# Side-chain preferences at a nanobody interface with a DUF3617 family protein

The target was a DUF3617 family protein from Sphingomonadales.

Target sequence: MAAAVAGTLLLAPAAAQSPSMAMLGTLQTGQWDIRYREGSAATRLCVRTGREFIQLKHGGAGACSRFVVEDAPGMVTVQYTCRGNGYGRTSIRRETPALVQIESQGIADGQPFALTAEARRTGACR

Starting nanobody, numbered sequentially rather than by an antibody scheme: QVQLVETGGGLVQPGGSLRLSCAASGFNFSDSLMGWARQVPGKGLEWVSYILDERFIYYQDSVKGRFTISRDNAKSTVYLQMNSLKPEDTAVYYCATLFFLRGGGGAYTSWGQGTQVTVSS

Every structure and binding effect described here was predicted by computation, not measured.

## The CDR3 loop

In round 1, changing the binder's phenylalanine 100 to leucine lowered predicted affinity. Phe100, in CDR3, had rested on the target's strand residues Glu103, Ser104, Gln105 and Ala114. The variant could not be placed reliably on the target, so its contacts were unknown, but leucine may have been too small to replace the ring.

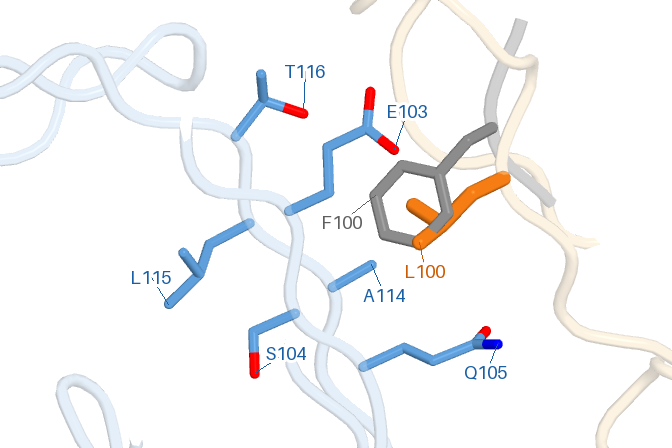
Phenylalanine 100 to leucine, with the old side chain in gray, the new one in orange and target residues, including Glu103, Ser104, Gln105 and Ala114, in blue. Dashes in these pictures mark polar contacts in a single prediction; the text follows the consensus of the predictions, so the two can differ.

Round 2 changed glycine 105 to aspartate, further along CDR3, and the variant was predicted to bind more weakly than the starting design. Gly105 had only grazed the target's Arg37. Although aspartate can pair with arginine, no dependable complex emerged, suggesting that glycine's flexibility mattered more than a possible salt bridge.

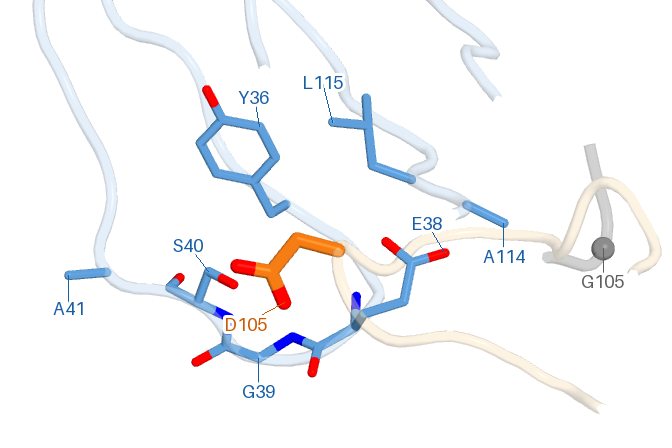
Glycine 105 to aspartate, superimposed on the earlier pose, with target residues including Glu38, Gly39 and Ser40.

Changing phenylalanine 100 to methionine in round 3 was computed to be unfavorable. Methionine is hydrophobic and can adapt to many surfaces, yet the binder's position became uncertain. Hydrophobicity alone appeared insufficient for the patch around the target's Gln105 and Ala114.

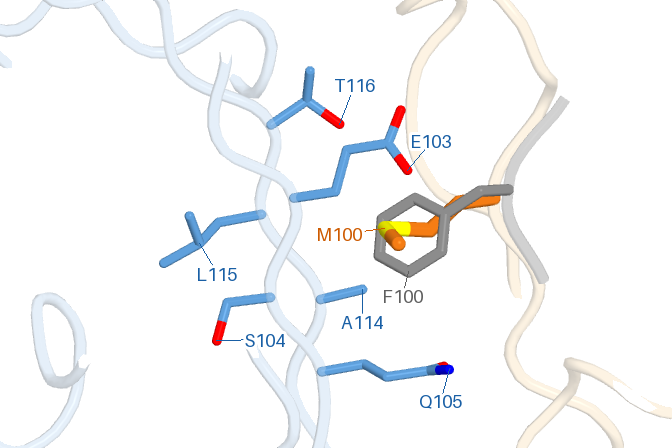
Phenylalanine 100 to methionine, beside target Glu103, Ser104, Gln105 and Ala114.

In round 4, phenylalanine 100 to lysine gave a lower predicted affinity than the starting design. The target's Glu103 offered a potential charge partner, but the modelling yielded no trustworthy arrangement. Leucine, methionine and lysine all lack a flat aromatic face, which was plausibly what suited this strand surface.

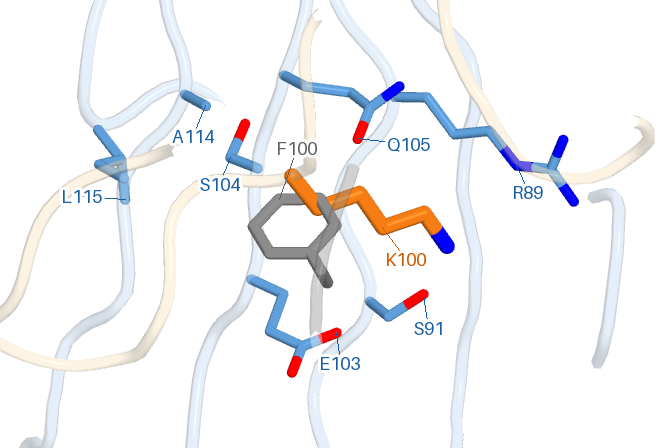
Phenylalanine 100 to lysine, overlaid on the earlier pose near target Glu103, Gln105 and Ala114.

Round 5 changed glycine 106 to methionine in CDR3, and the result was expected to be a weaker binder. The glycine had lain at the edge of the target's Arg37 and Thr116. A long side chain might have crowded the loop, although the variant's placement was too uncertain to tell. The starting design remained the best design so far.

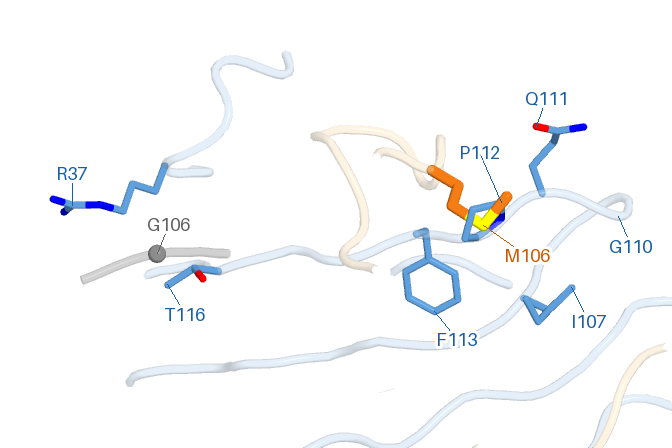
Glycine 106 to methionine, superimposed on the earlier pose, with target residues including Arg37, Pro112, Phe113 and Thr116.

## CDR2 and CDR1 against the target's strands

In round 6, changing tyrosine 50 to leucine in CDR2 gave a much higher predicted affinity. Leu50 lay against the target's Ile107 and Pro112, just as the tyrosine had, while the binder's Leu98 gained a backbone hydrogen bond to target Gln105. The smaller aliphatic side chain may have fitted this nonpolar patch better and let the binder settle against the strands. The change was carried forward.

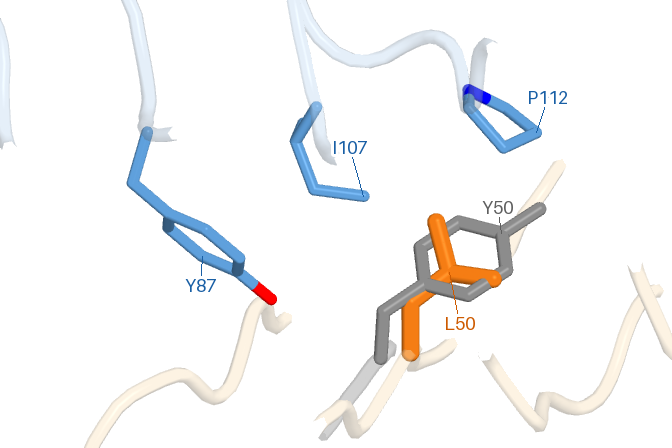
Tyrosine 50 to leucine, beside target Tyr87, Ile107 and Pro112.

Round 7 changed isoleucine 57 to tyrosine, also in CDR2, and left predicted affinity about the same. Ile57 had brushed the target's Tyr87, and the tyrosine brushed Ile107 as well, without packing firmly on either. Backbone hydrogen bonding to target Gln105 shifted from the binder's Leu98 to its Asp31 and Leu33, with no evident net benefit. Ile57 was retained.

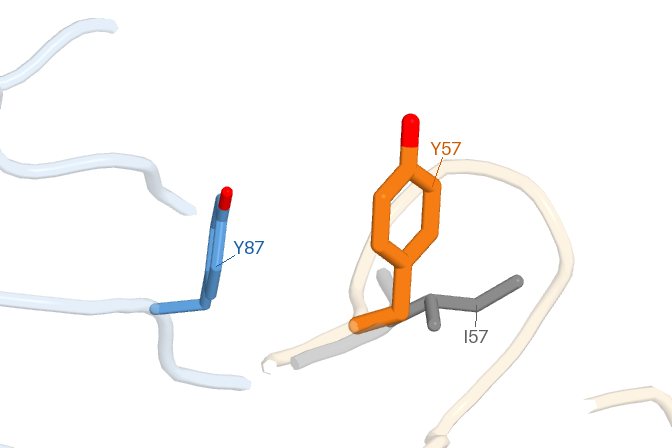
Isoleucine 57 to tyrosine, near target Tyr87.

With aspartate 31 changed to tyrosine in CDR1, the round 8 variant was predicted to bind more tightly. Asp31 had offered only a backbone hydrogen bond to the target's Arg89. Tyr31 kept that bond, packed against the arginine and formed hydrogen bonds with target Ser91 and Glu103. A ring with a polar tip seemed to suit this surface, outweighing the loss of contact between binder Leu33 and target Gly106. Tyr31 joined Leu50 in the best design so far.

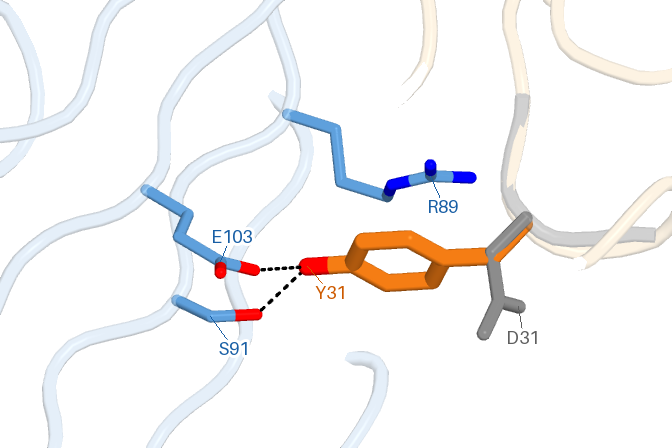
Aspartate 31 to tyrosine, with target Arg89, Ser91 and Glu103.

Round 9 changed leucine 52 to arginine in CDR2, which was computed to be strongly unfavorable. Leu52 had nestled against the target's Tyr87, Arg89 and Gln105, whereas the variant had no reliable binding position. A longer, positively charged side chain beside Arg89 could have caused both crowding and repulsion.

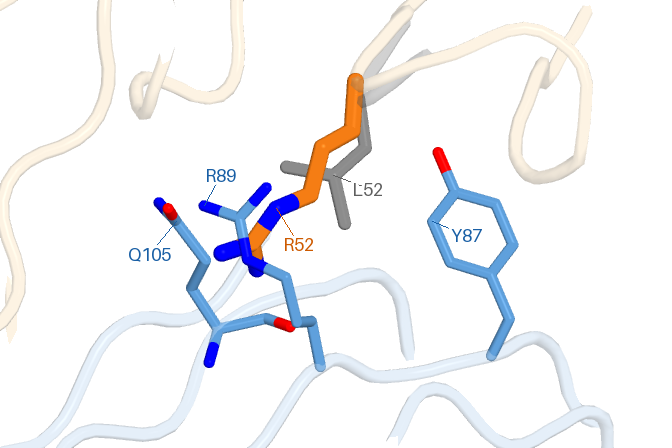
Leucine 52 to arginine, overlaid on the earlier pose beside target Tyr87, Arg89 and Gln105.

In round 10, changing leucine 50 back to tyrosine lowered predicted affinity. The tyrosine again met the target's Ile107 and Pro112, but the binder's Leu33 lost its contact with that proline. This agreed with round 6 and suggested that the larger ring hindered neighboring packing. Leu50 stayed.

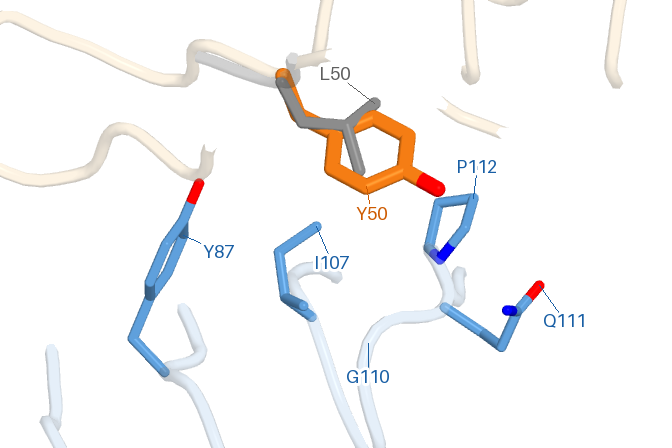
Leucine 50 to tyrosine, with target residues including Tyr87, Ile107 and Pro112.

## The base of CDR3 and its glycine stretch

Round 11 changed leucine 98 to serine, near the start of CDR3, and the variant was predicted to bind far more weakly. Serine preserved the backbone hydrogen bond to the target's Gln105 but gave up the packing on Pro112, Phe113 and Ala114. The hydrogen bond between binder Asp53 and target Gln79 also disappeared. A small polar side chain probably left this hydrophobic patch poorly covered.

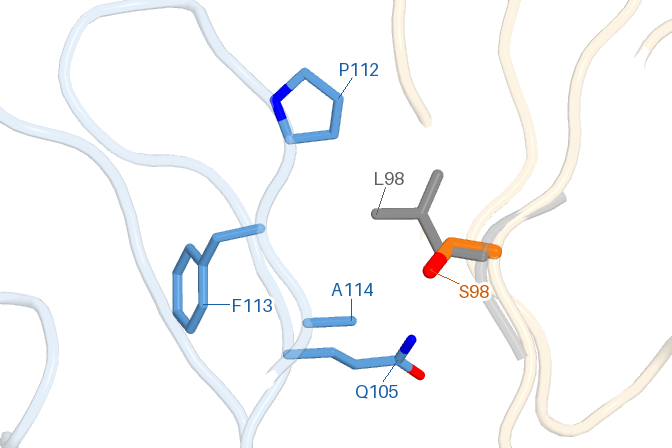
Leucine 98 to serine, beside target Gln105, Pro112, Phe113 and Ala114.

Changing leucine 98 to isoleucine in round 12 was computed to be roughly neutral. Isoleucine kept the backbone bond to the target's Gln105 and the packing on Pro112, though not on Phe113 or Ala114. Together with the serine result, this implied that hydrophobic bulk near Pro112 mattered more than its exact shape. Leu98 was kept.

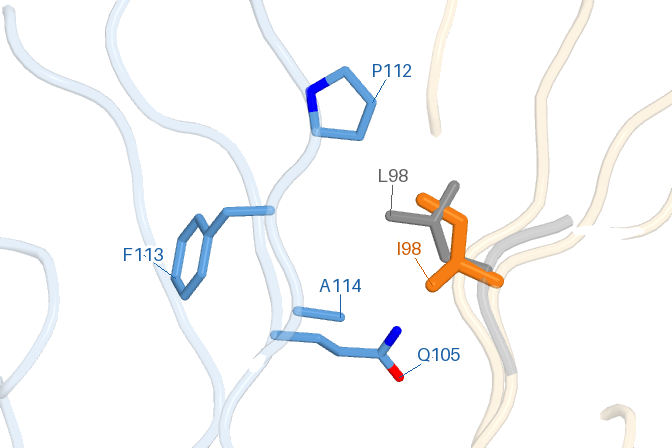
Leucine 98 to isoleucine, beside target Gln105, Pro112, Phe113 and Ala114.

In round 13, glycine 104 to aspartate in CDR3 made predicted affinity much lower. Both residues formed a backbone hydrogen bond to the target's Arg37, so the contacts did not explain the loss. The loop may have required a backbone conformation that glycine adopts more easily.

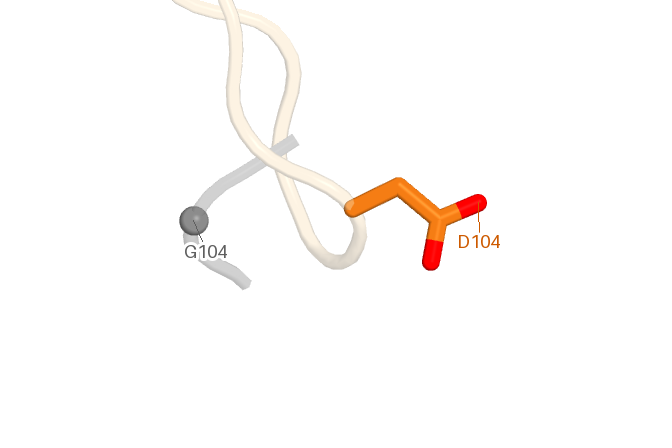
Glycine 104 to aspartate, with the earlier binder superimposed on the new pose and no target residue near enough to draw.

Round 14 changed glycine 105 to valine, giving what was expected to be a weaker binder. The marginal contact with the target's Arg37 was unaltered and offered no explanation. Since a charged and a hydrophobic replacement had both been disfavored here, the likelier cause was the loss of glycine itself.

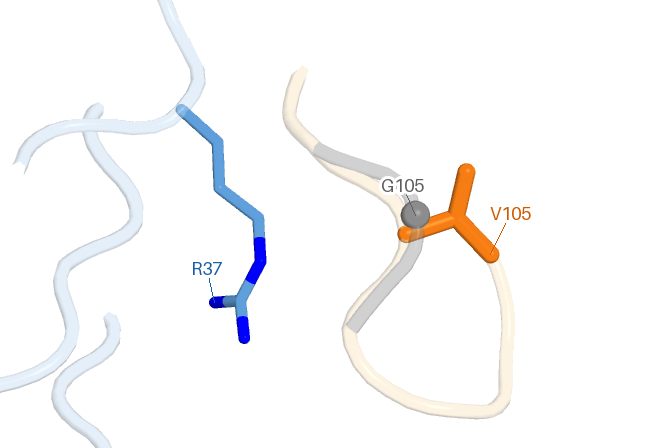
Glycine 105 to valine, near target Arg37.

Changing the binder's glycine 106 to valine in round 15 was computed to be highly unfavorable. Valine packed on the target's Arg37, where glycine had only skimmed Arg37, Glu38 and Thr116. Backbone hydrogen bonds formed from binder Tyr31 and Leu33 to target Gln105, and from binder Gly105 to target Thr116. Those from binder Leu98 to Gln105 and from binder Gly104 to Arg37 were lost. The branched side chain apparently forced a rearrangement that cost more than the new contacts returned.

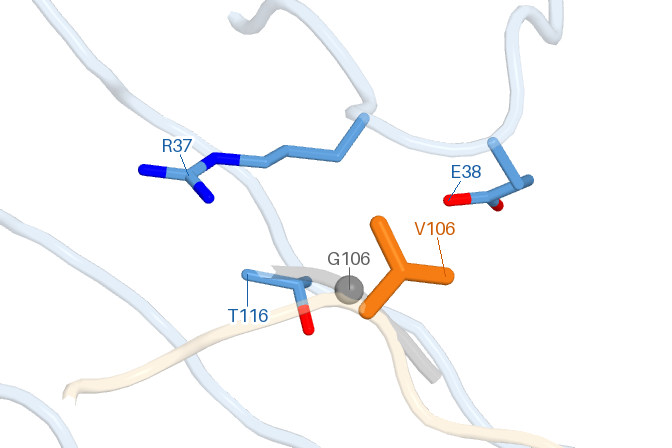
Glycine 106 to valine, with target Arg37, Glu38 and Thr116.

## The CDR2 and CDR3 flanks

Round 16 changed phenylalanine 56 to leucine in CDR2, and predicted affinity was higher. Both side chains packed on the target's Gln79 and Tyr87, and the backbone hydrogen bond to Tyr87 persisted. The contacts therefore did not account for the gain, though leucine may have fitted the same space more easily. This variant became the best design so far.

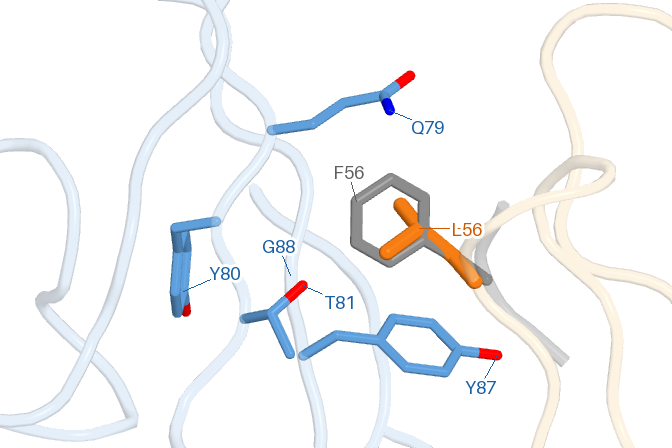
Phenylalanine 56 to leucine, with target residues including Gln79, Tyr80 and Tyr87.

After the change of glycine 106 to alanine in round 17, the nanobody was predicted to bind more weakly. Alanine retained only a glancing contact with the target's Thr116, to which binder Gly105 gained a backbone hydrogen bond. The binder's Phe100 exchanged target Ser104 for Leu115, and its Ala107 lost packing on target Glu38. Even a methyl group seemed to disturb CDR3, consistent with the methionine and valine results.

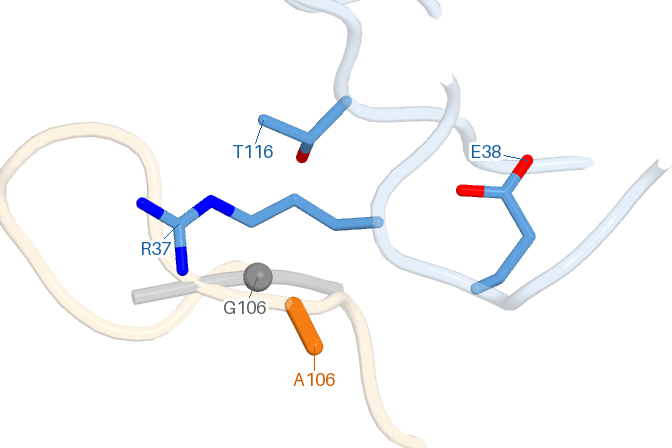
Glycine 106 to alanine, with target Arg37, Glu38 and Thr116.

In round 18, arginine 55 to histidine in CDR2 made little difference to predicted affinity. Arg55 had leaned on the target's Phe67, while histidine found no consistent partner, suggesting that this contact contributed little. The change was not adopted.

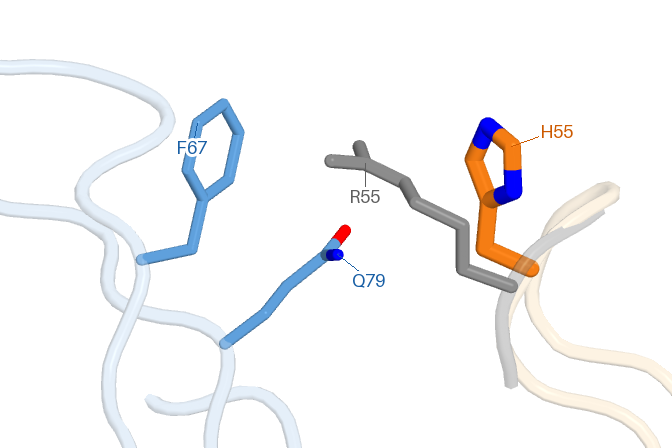
Arginine 55 to histidine, near target Phe67 and Gln79.

## The interface as a whole

The best design overall came from round 16 and combined tyrosine 50 to leucine, aspartate 31 to tyrosine and phenylalanine 56 to leucine. It was predicted to bind far more tightly than the starting nanobody, and its interface was modelled with confidence.

Final sequence: QVQLVETGGGLVQPGGSLRLSCAASGFNFSYSLMGWARQVPGKGLEWVSLILDERLIYYQDSVKGRFTISRDNAKSTVYLQMNSLKPEDTAVYYCATLFFLRGGGGAYTSWGQGTQVTVSS

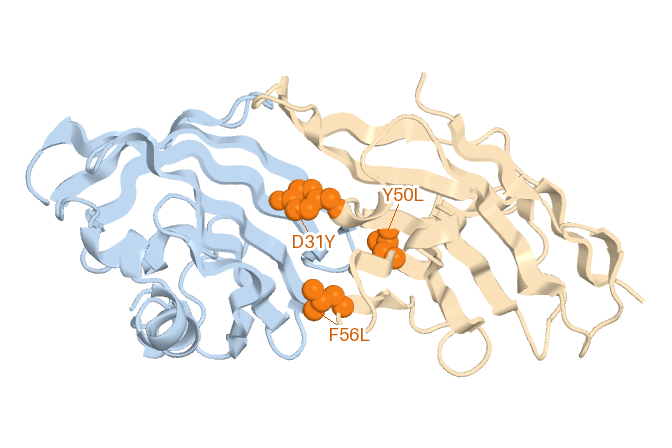
The whole final complex, with the target in pale blue, the binder in pale orange and the side chains that differ from the start as orange spheres.

The predictions favored a binder that covered the target's strands with well-fitted hydrophobic side chains. Around target Ile107 and Pro112, this meant leucine rather than tyrosine at binder position 50 and leucine or isoleucine at 98. Binder Leu33, Trp47 and Tyr58 also lined this patch but were never varied. Near target Tyr87, leucine was preferred to arginine at position 52 and to phenylalanine at 56, alongside the hydrogen bond from binder Asp53 to target Gln79. Aromatic rings were favored elsewhere: Phe100 over target Gln105 and Ala114, and Tyr31 against target Arg89. Tyr31 kept its hydrogen bond to target Ser91 in the final model, although its bond to Glu103 did not persist.

Binder positions 55 and 57 each tolerated the one replacement tried. The predictions argued against a small polar residue at 98, a long cationic one at 52 and removal of the ring at 100. They also favored keeping glycine at binder positions 104 to 106, beside the target's Arg37 loop, where every side chain tried lowered predicted affinity.